The binder covered a largely helical surface of a GIY-YIG nuclease family protein from the Sinorhizobium/Ensifer group, where exposed nonpolar side chains lay among polar and basic ones. Variants of this 63-residue minibinder were ranked in series, each against the running best from which it was made. All structures and binding effects described here were computed, and would have to be confirmed by experiment.

Target sequence: MELKIEAVSGIYEIRHLASNTAYVGRTVNLKKRRCQHYSALAYGRHSNKSMQRDYDASREGKSAFLFSVLEYGEPDHLAELEQAYISSGNYRYNRSNDALSGCGVGEGHHRYSGTFKTPWGEFPSSYQAASGSEGLMSQAAVWLVCGNPERAITRKAYGKSRYLMTTFDESVVGKRWSDLGFGFIEKANEQH

Starting design: MSEEFRAQVRQAAEEALEMGIDYVPLYDENGVPHDVGVFEEGGRTIVQVYNHKTEEFVDEFEL

Predicted complex (target, then binder):
């Protein structure tokens, strides 16, 4: 099945059909980017590990995912266009714990459409949230926890967390990170 | 990469592994965003570091 995707600039989505989970991105070459996504998935090297996991689990190969053009746009405006889709859409591969890939410092590529929620405040990046913890939590810990607030706190996690050991006794084991106030606040989820 | 940042990368990779997550972003001391990826290959755990400013993989090592 050959493409109708042109080699021009735009915003695209790639959607896992069985789960209706999607990734949104920008590119100056839609045709090339489509090929890059499918090639990376097929060779087990996709940078979005949630997408790779869903691809590997599907056994349907490339048919498990549908690449679609959302909008054509000039290269100079792609970042704003992409941000609008990330901020307004249900693009969970851009923002789940398995899709908290990429690197925005509250302004980069993904998860710049919302806020890291912590017991000590709300921040546009895990870097700033970690700084606000006064040494109790690392950037990585904040990012991982805020992206996975539904996960239960294990005894191992308690014993390795300066924040938890400083703030709580072992009774916190078994609670969810969301119960302590960790999360990610999306700017707005508007259906298109 | 500074030695301090490299230590943060190793810690981030270990934290991600403990949660069963193979990817975490990390900022260096200059505010430059990186991706820390963790992969299993033949019973070995490999960490790769991607620099978003230079758009290059800048480090790779085994845990």
């Amino acid at each position: 099945m050959e493409l109708k995707i042109e080699a021009v600039s735009g915003i695209y989505e790639i959607r896992h059909l069985a789960s209706n989970t999607a990734y949104v991105g920008r590119t100056v070459n839609l045709k090339k980017r489509r090929c890059q996504h499918y090639s990376a998935l097929a060779y087990g090297r996709h940078s979005n590990k949630s997408m790779q996991r869903d691809y590997d689990a599907s056994r349907e190969g490339k048919s498990a995912f549908l690449f679609s053009v959302l909008e054509y746009g000039e290269p100079d405006h792609l970042a704003e266009l992409e941000q609008a889709y990330i901020s307004s859409g249900n693009y969970r591969y851009n923002r789940s714990n398995d899709a908290l890939s990429g690197c925005g410092v509250g302004e980069g590529h993904h998860r710049y459409s919302g806020t890291f929620k912590t017991p000590w405040g709300e921040f546009p990046s895990s870097y700033q949230a970690a700084s606000g913890s006064e040494g109790l939590m690392s950037q990585a810990a904040v990012w991982l926890v805020c992206g996975n607030p539904e996960r239960a706190i294990t005894r191992k996690a308690y014993g390795k967390s300066r924040y938890l050991m400083t703030t709580f006794d072992e009774s916190v084991v078994g609670k969810r990170w969301s119960d302590l106030g960790f999360g990610f606040i999306e700017k707005a989820n508007e259906q298109h | 990469m500074s030695e301090e940042f490299r230590a943060q990368v190793r810690q981030a990779a270990e934290e991600a592994l403990e949660m069963g997550i193979d990817y975490v972003p990390l900022y260096d001391e200059n505010g430059v965003p990186h991706d820390v990826g963790v992969f299993e290959e033949g019973g070995r755990t490999i960490v790769q570091v991607y620099n978003h400013k230079t758009e290059e993989f800048v480090d790779e090592f085994e845990l």

In the starting model, the binder's first helix placed A16 and M19 against target L144, while E15 hydrogen-bonded to target S138 and E18 lay against target K156 and K160. I21, in the following loop, touched target L144 and R151. The binder's first strand, from V24 to Y27, ran across target A140, W143, Q139 and Y127.

## Variant 1: E18→K

The replacement E18→K, in the first helix, was predicted to be very harmful. The glutamate had rested against target K156 and K160 and formed a salt bridge with the latter, whereas the lysine variant could not be placed reliably on the target. Repulsion between like charges was the likely cause, and the starting design remained the running best.

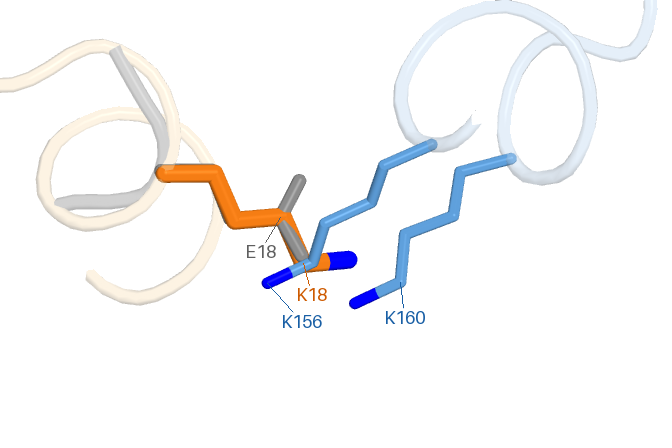
E18→K is overlaid on the earlier pose beside target K156 and K160, with the old side chain in gray, the new one in orange and target residues in blue. Only one of the repeated predictions is pictured each time, with dashes for its possible hydrogen bonds; the text goes by what most predictions agree on, which may be fewer bonds.

## Variant 2: H52→N

H52→N was predicted to be harmless but of no benefit, and was not kept. This loop histidine had only grazed target H109, and the asparagine similarly grazed target G106. The binder shifted and its Y23 came to lie against target H109, with no evident net effect.

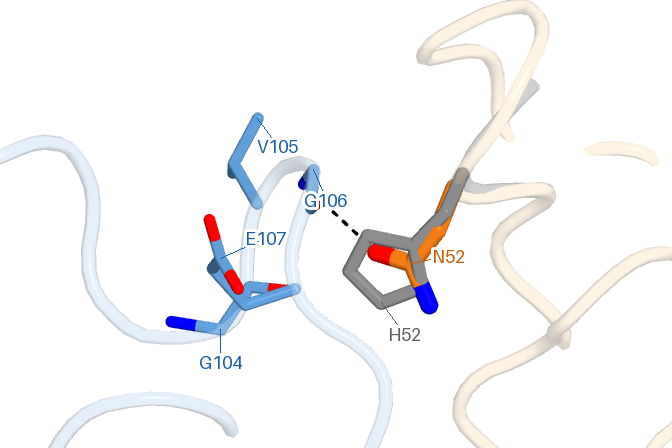
H52→N is shown in the new pose with target G104, V105, G106 and E107.

## Variant 3: E18→D

With E18→D, the binder was predicted to bind more tightly. Glutamate had formed a salt bridge only with target K160, but in an adjusted pose aspartate paired with K156 as well. The shorter side chain probably held its negative charge in a better position between these lysines. This variant became the running best.

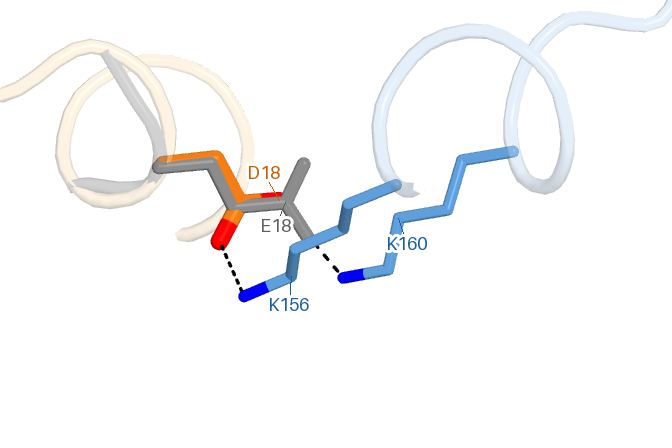
E18→D is shown in the new pose with target K156 and K160.

## Variant 4: A12→G

A12→G, also in the first helix, was expected to enhance affinity and was carried forward. Alanine and glycine alike made only marginal contact with target A140, but the binder settled differently: its Q8 gained a hydrogen bond to target Q139, P25 met target Y112, and L26 met target A140. Although glycine usually costs a helix some stability, removing the methyl group may have let the surrounding surfaces fit more closely.

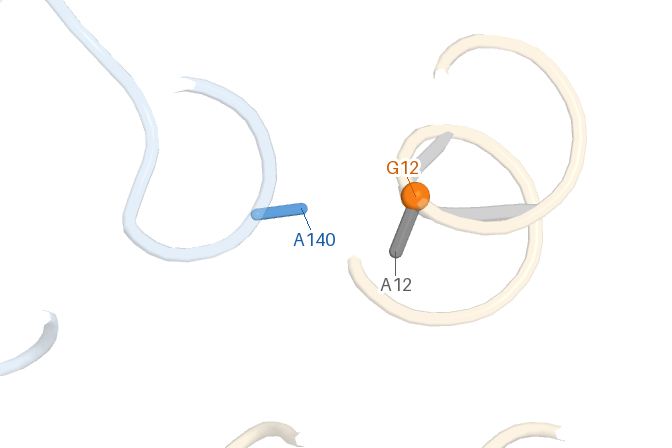
A12→G is shown in the new pose with target A140.

## Variant 5: A16→V

The A16→V variant was predicted to bind far more weakly and was set aside. The alanine had sat against target L144, and with valine the model gave no dependable binding arrangement. A branched side chain was probably awkward to accommodate where the helix met the target, and valine is also less suited to helices than alanine.

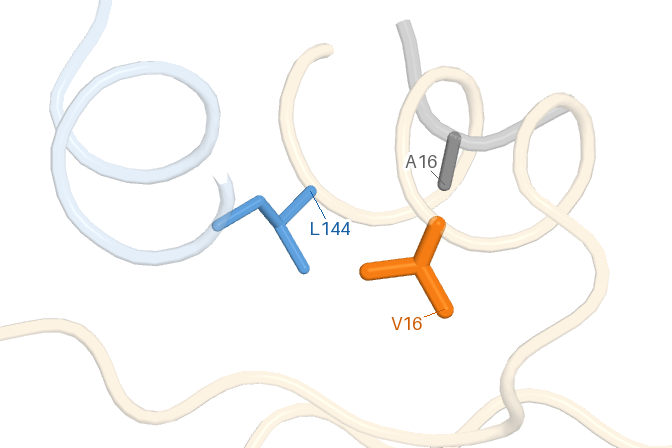
A16→V is shown with target L144.

## Variant 6: D22→Q

In the loop after the first helix, D22→Q was expected to hurt binding, so the aspartate stayed. It had lightly touched target R45, whereas glutamine found no lasting partner. The binder also moved, separating its P25 from target Y112. The negative charge may have helped orient the loop toward a basic part of the target.

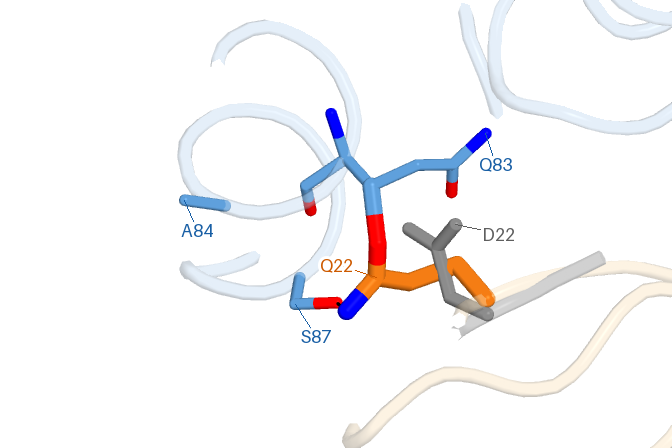
D22→Q is shown in the new pose with target Q83, A84 and S87.

## Variant 7: M19→E

M19→E was expected to reduce affinity greatly and was rejected. From the first helix, methionine had lain against target L144, N148 and R151, with a backbone hydrogen bond to R151. Glutamate still touched L144 and formed a salt bridge with R151, but lost the methionine's other contacts. As the pose changed, binder A16 left target L144, and binder D18 lost its salt bridge to target K156. The new ion pair apparently could not make up for the nonpolar packing that seated the helix.

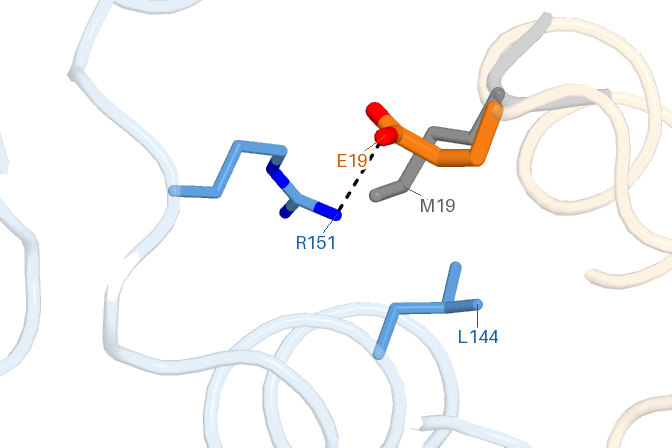
M19→E is shown in the new pose with target L144 and R151.

## Variant 8: Q8→F, A16→V and H34→Y

Together, Q8→F, A16→V and H34→Y were predicted to be very harmful, and none was retained. In the running best, Q8 had hydrogen-bonded to target Q139 and A16 had touched target L144, while H34, on the second strand, had no consistent partner. No credible complex emerged for the variant. Since A16→V had done the same alone, it could have accounted for the result, leaving the effects of the other replacements unknown.

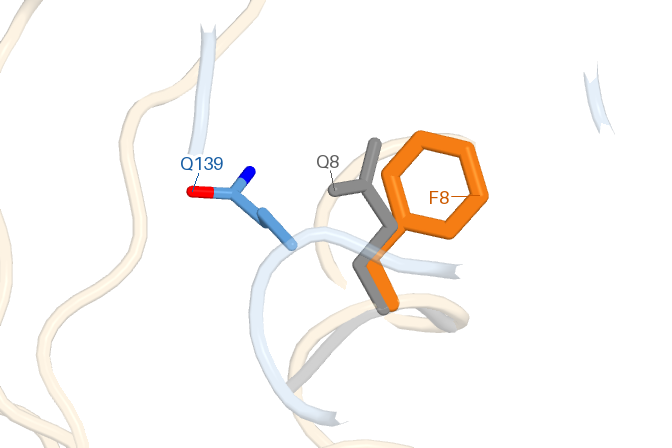
Q8→F is overlaid on the earlier pose beside target Q139.

## Variant 9: G20→D, Y23→F and G37→Y

The combination of G20→D, Y23→F and G37→Y was predicted to be helpful, and all three entered the running best. In the loop, G20 had brushed target R151, whereas D20 made no persistent contact. On the first strand, Y23 had lain against target R45 and W143, and F23 kept only W143. On the second strand, Y37 reached target V105, where glycine had offered no regular contact. The added aromatic surface may have contributed, but the pose also changed, and no replacement could be credited individually.

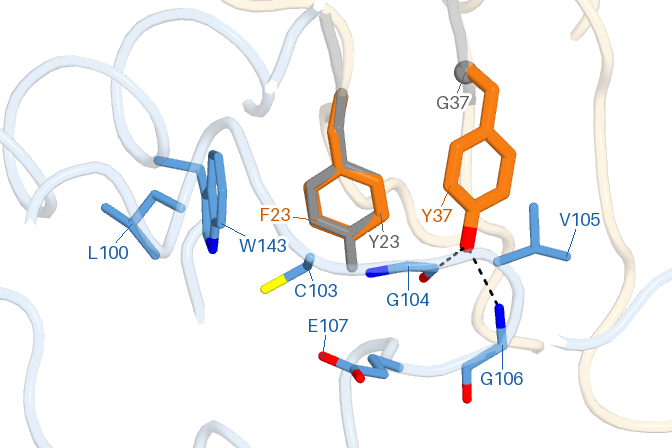
Y23→F and G37→Y are shown in the new pose with target residues including V105 and W143.

## Variant 10: F39→S

The F39→S variant was superior by the score and became the running best. Neither phenylalanine nor serine at this position on the binder's second strand engaged the target consistently. The pose shifted, but the residue's own contacts did not explain the gain.

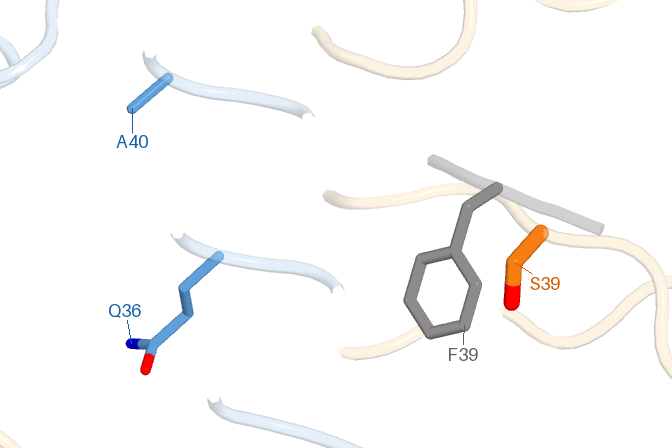
F39→S is shown with target Q36 and A40.

## Variant 11: L26→E

L26→E, on the first strand, was expected to hurt binding severely and was discarded. Leucine had fitted against target Q139 and A140, which glutamate scarcely reached. The binder rearranged, gaining contacts from V24 to target L144 and from P25 and Y27 to target Q139, but losing the hydrogen bonds that Q8 and the Y27 backbone had made to Q139. A carboxylate, which is costly to remove from water, probably suited this snug position poorly.

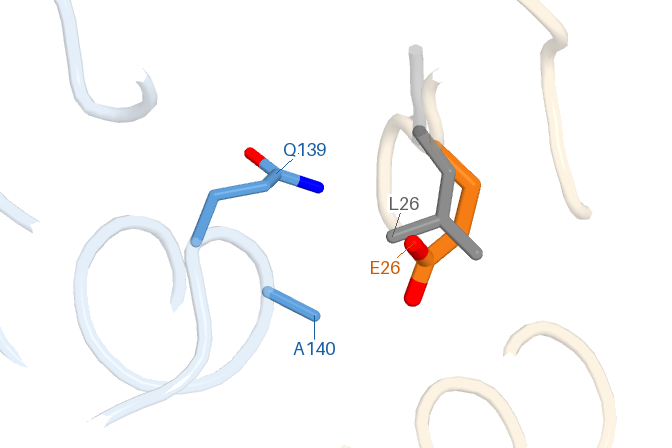
L26→E is shown with target Q139 and A140.

## Variant 12: Q8→R

With Q8→R in the first helix, the binder was predicted to bind more weakly, and glutamine was kept. Arginine preserved the hydrogen bond to target Q139, although binder M19 no longer packed against target R151. The larger, charged side chain may have subtly disturbed the seating of the helix, but the contacts explained this only in part.

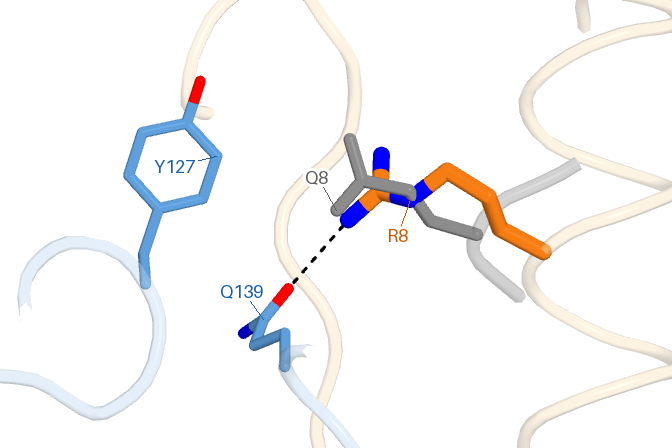
Q8→R is shown with target Y127 and Q139.

## Variant 13: I21→M, F23→E and F57→W

The variant carrying I21→M, F23→E and F57→W was inferior by the score and was not adopted. In the running best, I21 touched target Y43, L144 and R151, of which methionine retained only L144. F23 had rested on target Y43 and W143, whereas glutamate formed a salt bridge with target R111. On the fourth strand, tryptophan lost the contact that F57 had made with target K32. The lost packing seemed to outweigh the new ion pair, though the cost could not be assigned to any one replacement.

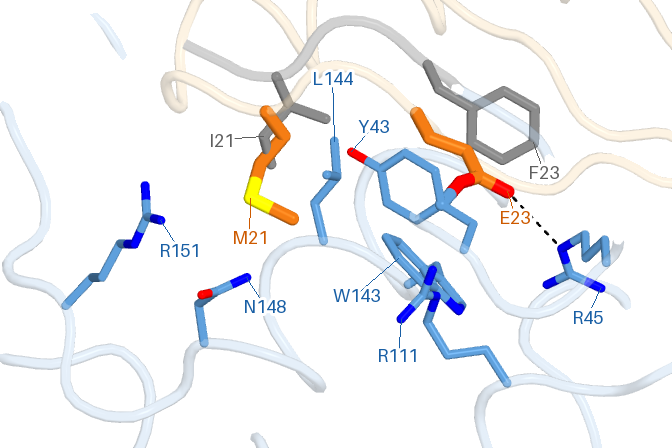
F23→E and I21→M are shown with target residues including Y43, R111, W143, L144 and R151.

## Variant 14: A16→V, F23→Y and E55→D

A16→V, F23→Y and E55→D were jointly expected to reduce affinity sharply, leaving the running best unchanged. The contacts gave little sign of this. Valine still touched target L144, tyrosine added target S39 to the phenylalanine's contacts with Y43 and W143, and D55 on the fourth strand formed a salt bridge with target K32 where E55 had been unengaged. A16→V was the likeliest cause given its result alone, although the other replacements could not be cleared.

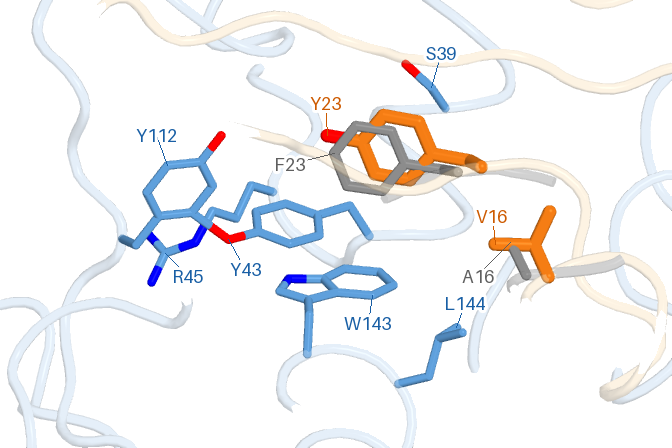
F23→Y and A16→V are shown with target residues including S39, Y43, W143 and L144.

## Variant 15: I21→V

I21→V was predicted to be harmful, and isoleucine remained. Valine, smaller by one carbon, kept the loop's contact with target L144 but lost target Y43 and R151. Methionine had lost the same contacts in variant 13, which suggested that spanning these residues depended on both the reach and the branched shape of isoleucine.

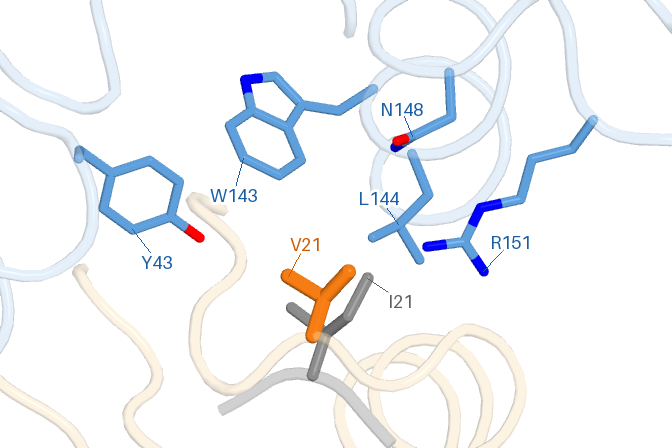
I21→V is shown with target Y43, W143, L144, N148 and R151.

## Variant 16: Y37→H

Y37→H was expected to leave affinity about the same and was not carried forward. In the running best, the tyrosine lay against target Q36 and S39, whereas histidine, in a shifted pose, only skimmed target R45. The tyrosine's packing therefore appeared to contribute little in this background.

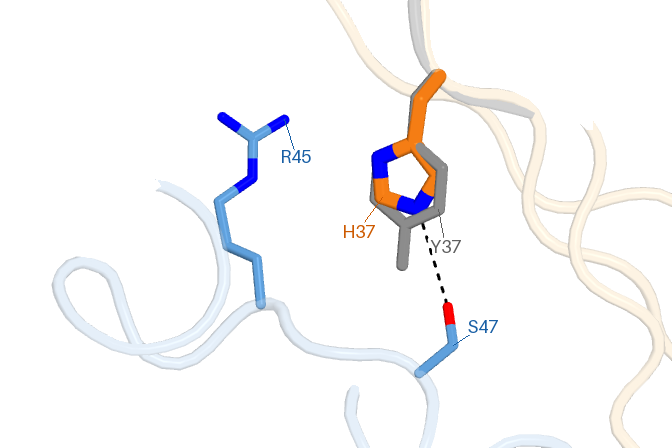
Y37→H is shown in the new pose with target R45 and S47.

## The best design and the target's preferences

Variant 10 was the best design overall, carrying A12→G, E18→D, G20→D, Y23→F, G37→Y and F39→S. It was far superior to the starting design by the score, and its interface was predicted with confidence.

Final design: MSEEFRAQVRQGAEEALDMDIDFVPLYDENGVPHDVYVSEEGGRTIVQVYNHKTEEFVDEFEL

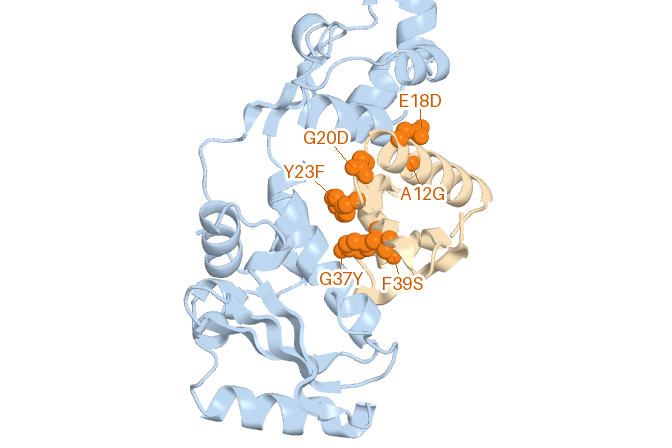
The whole final complex is shown with the target in pale blue, the binder in pale orange and the side chains that differ from the start as orange spheres.

The predictions favored a nonpolar core over target A140, W143 and L144, supplied by the binder's first helix, the following loop and the first strand. The preferred binder residues were small at positions 12 and 16, with methionine at 19, isoleucine at 21 and leucine at 26. An aromatic ring at 23 fitted against target Y43 and W143, although that position was never varied alone. Binder V24, P25 and Y27 completed this surface but were not tested.

Around the core, the predictions favored a short acidic side chain at binder position 18 facing target K156 and K160, and glutamine at 8 for the hydrogen bond to target Q139. Aspartate was preferred at 22, where it paired with target K62 in the final model, and serine ranked above phenylalanine at binder position 39 for no evident reason. Binder positions 37 and 52 tolerated the histidine and asparagine tried there. The predictions argued most strongly against a positive charge at 18, valine at 16, and an acidic side chain in place of the nonpolar ones at 19 and 26, even where it offered a new salt bridge.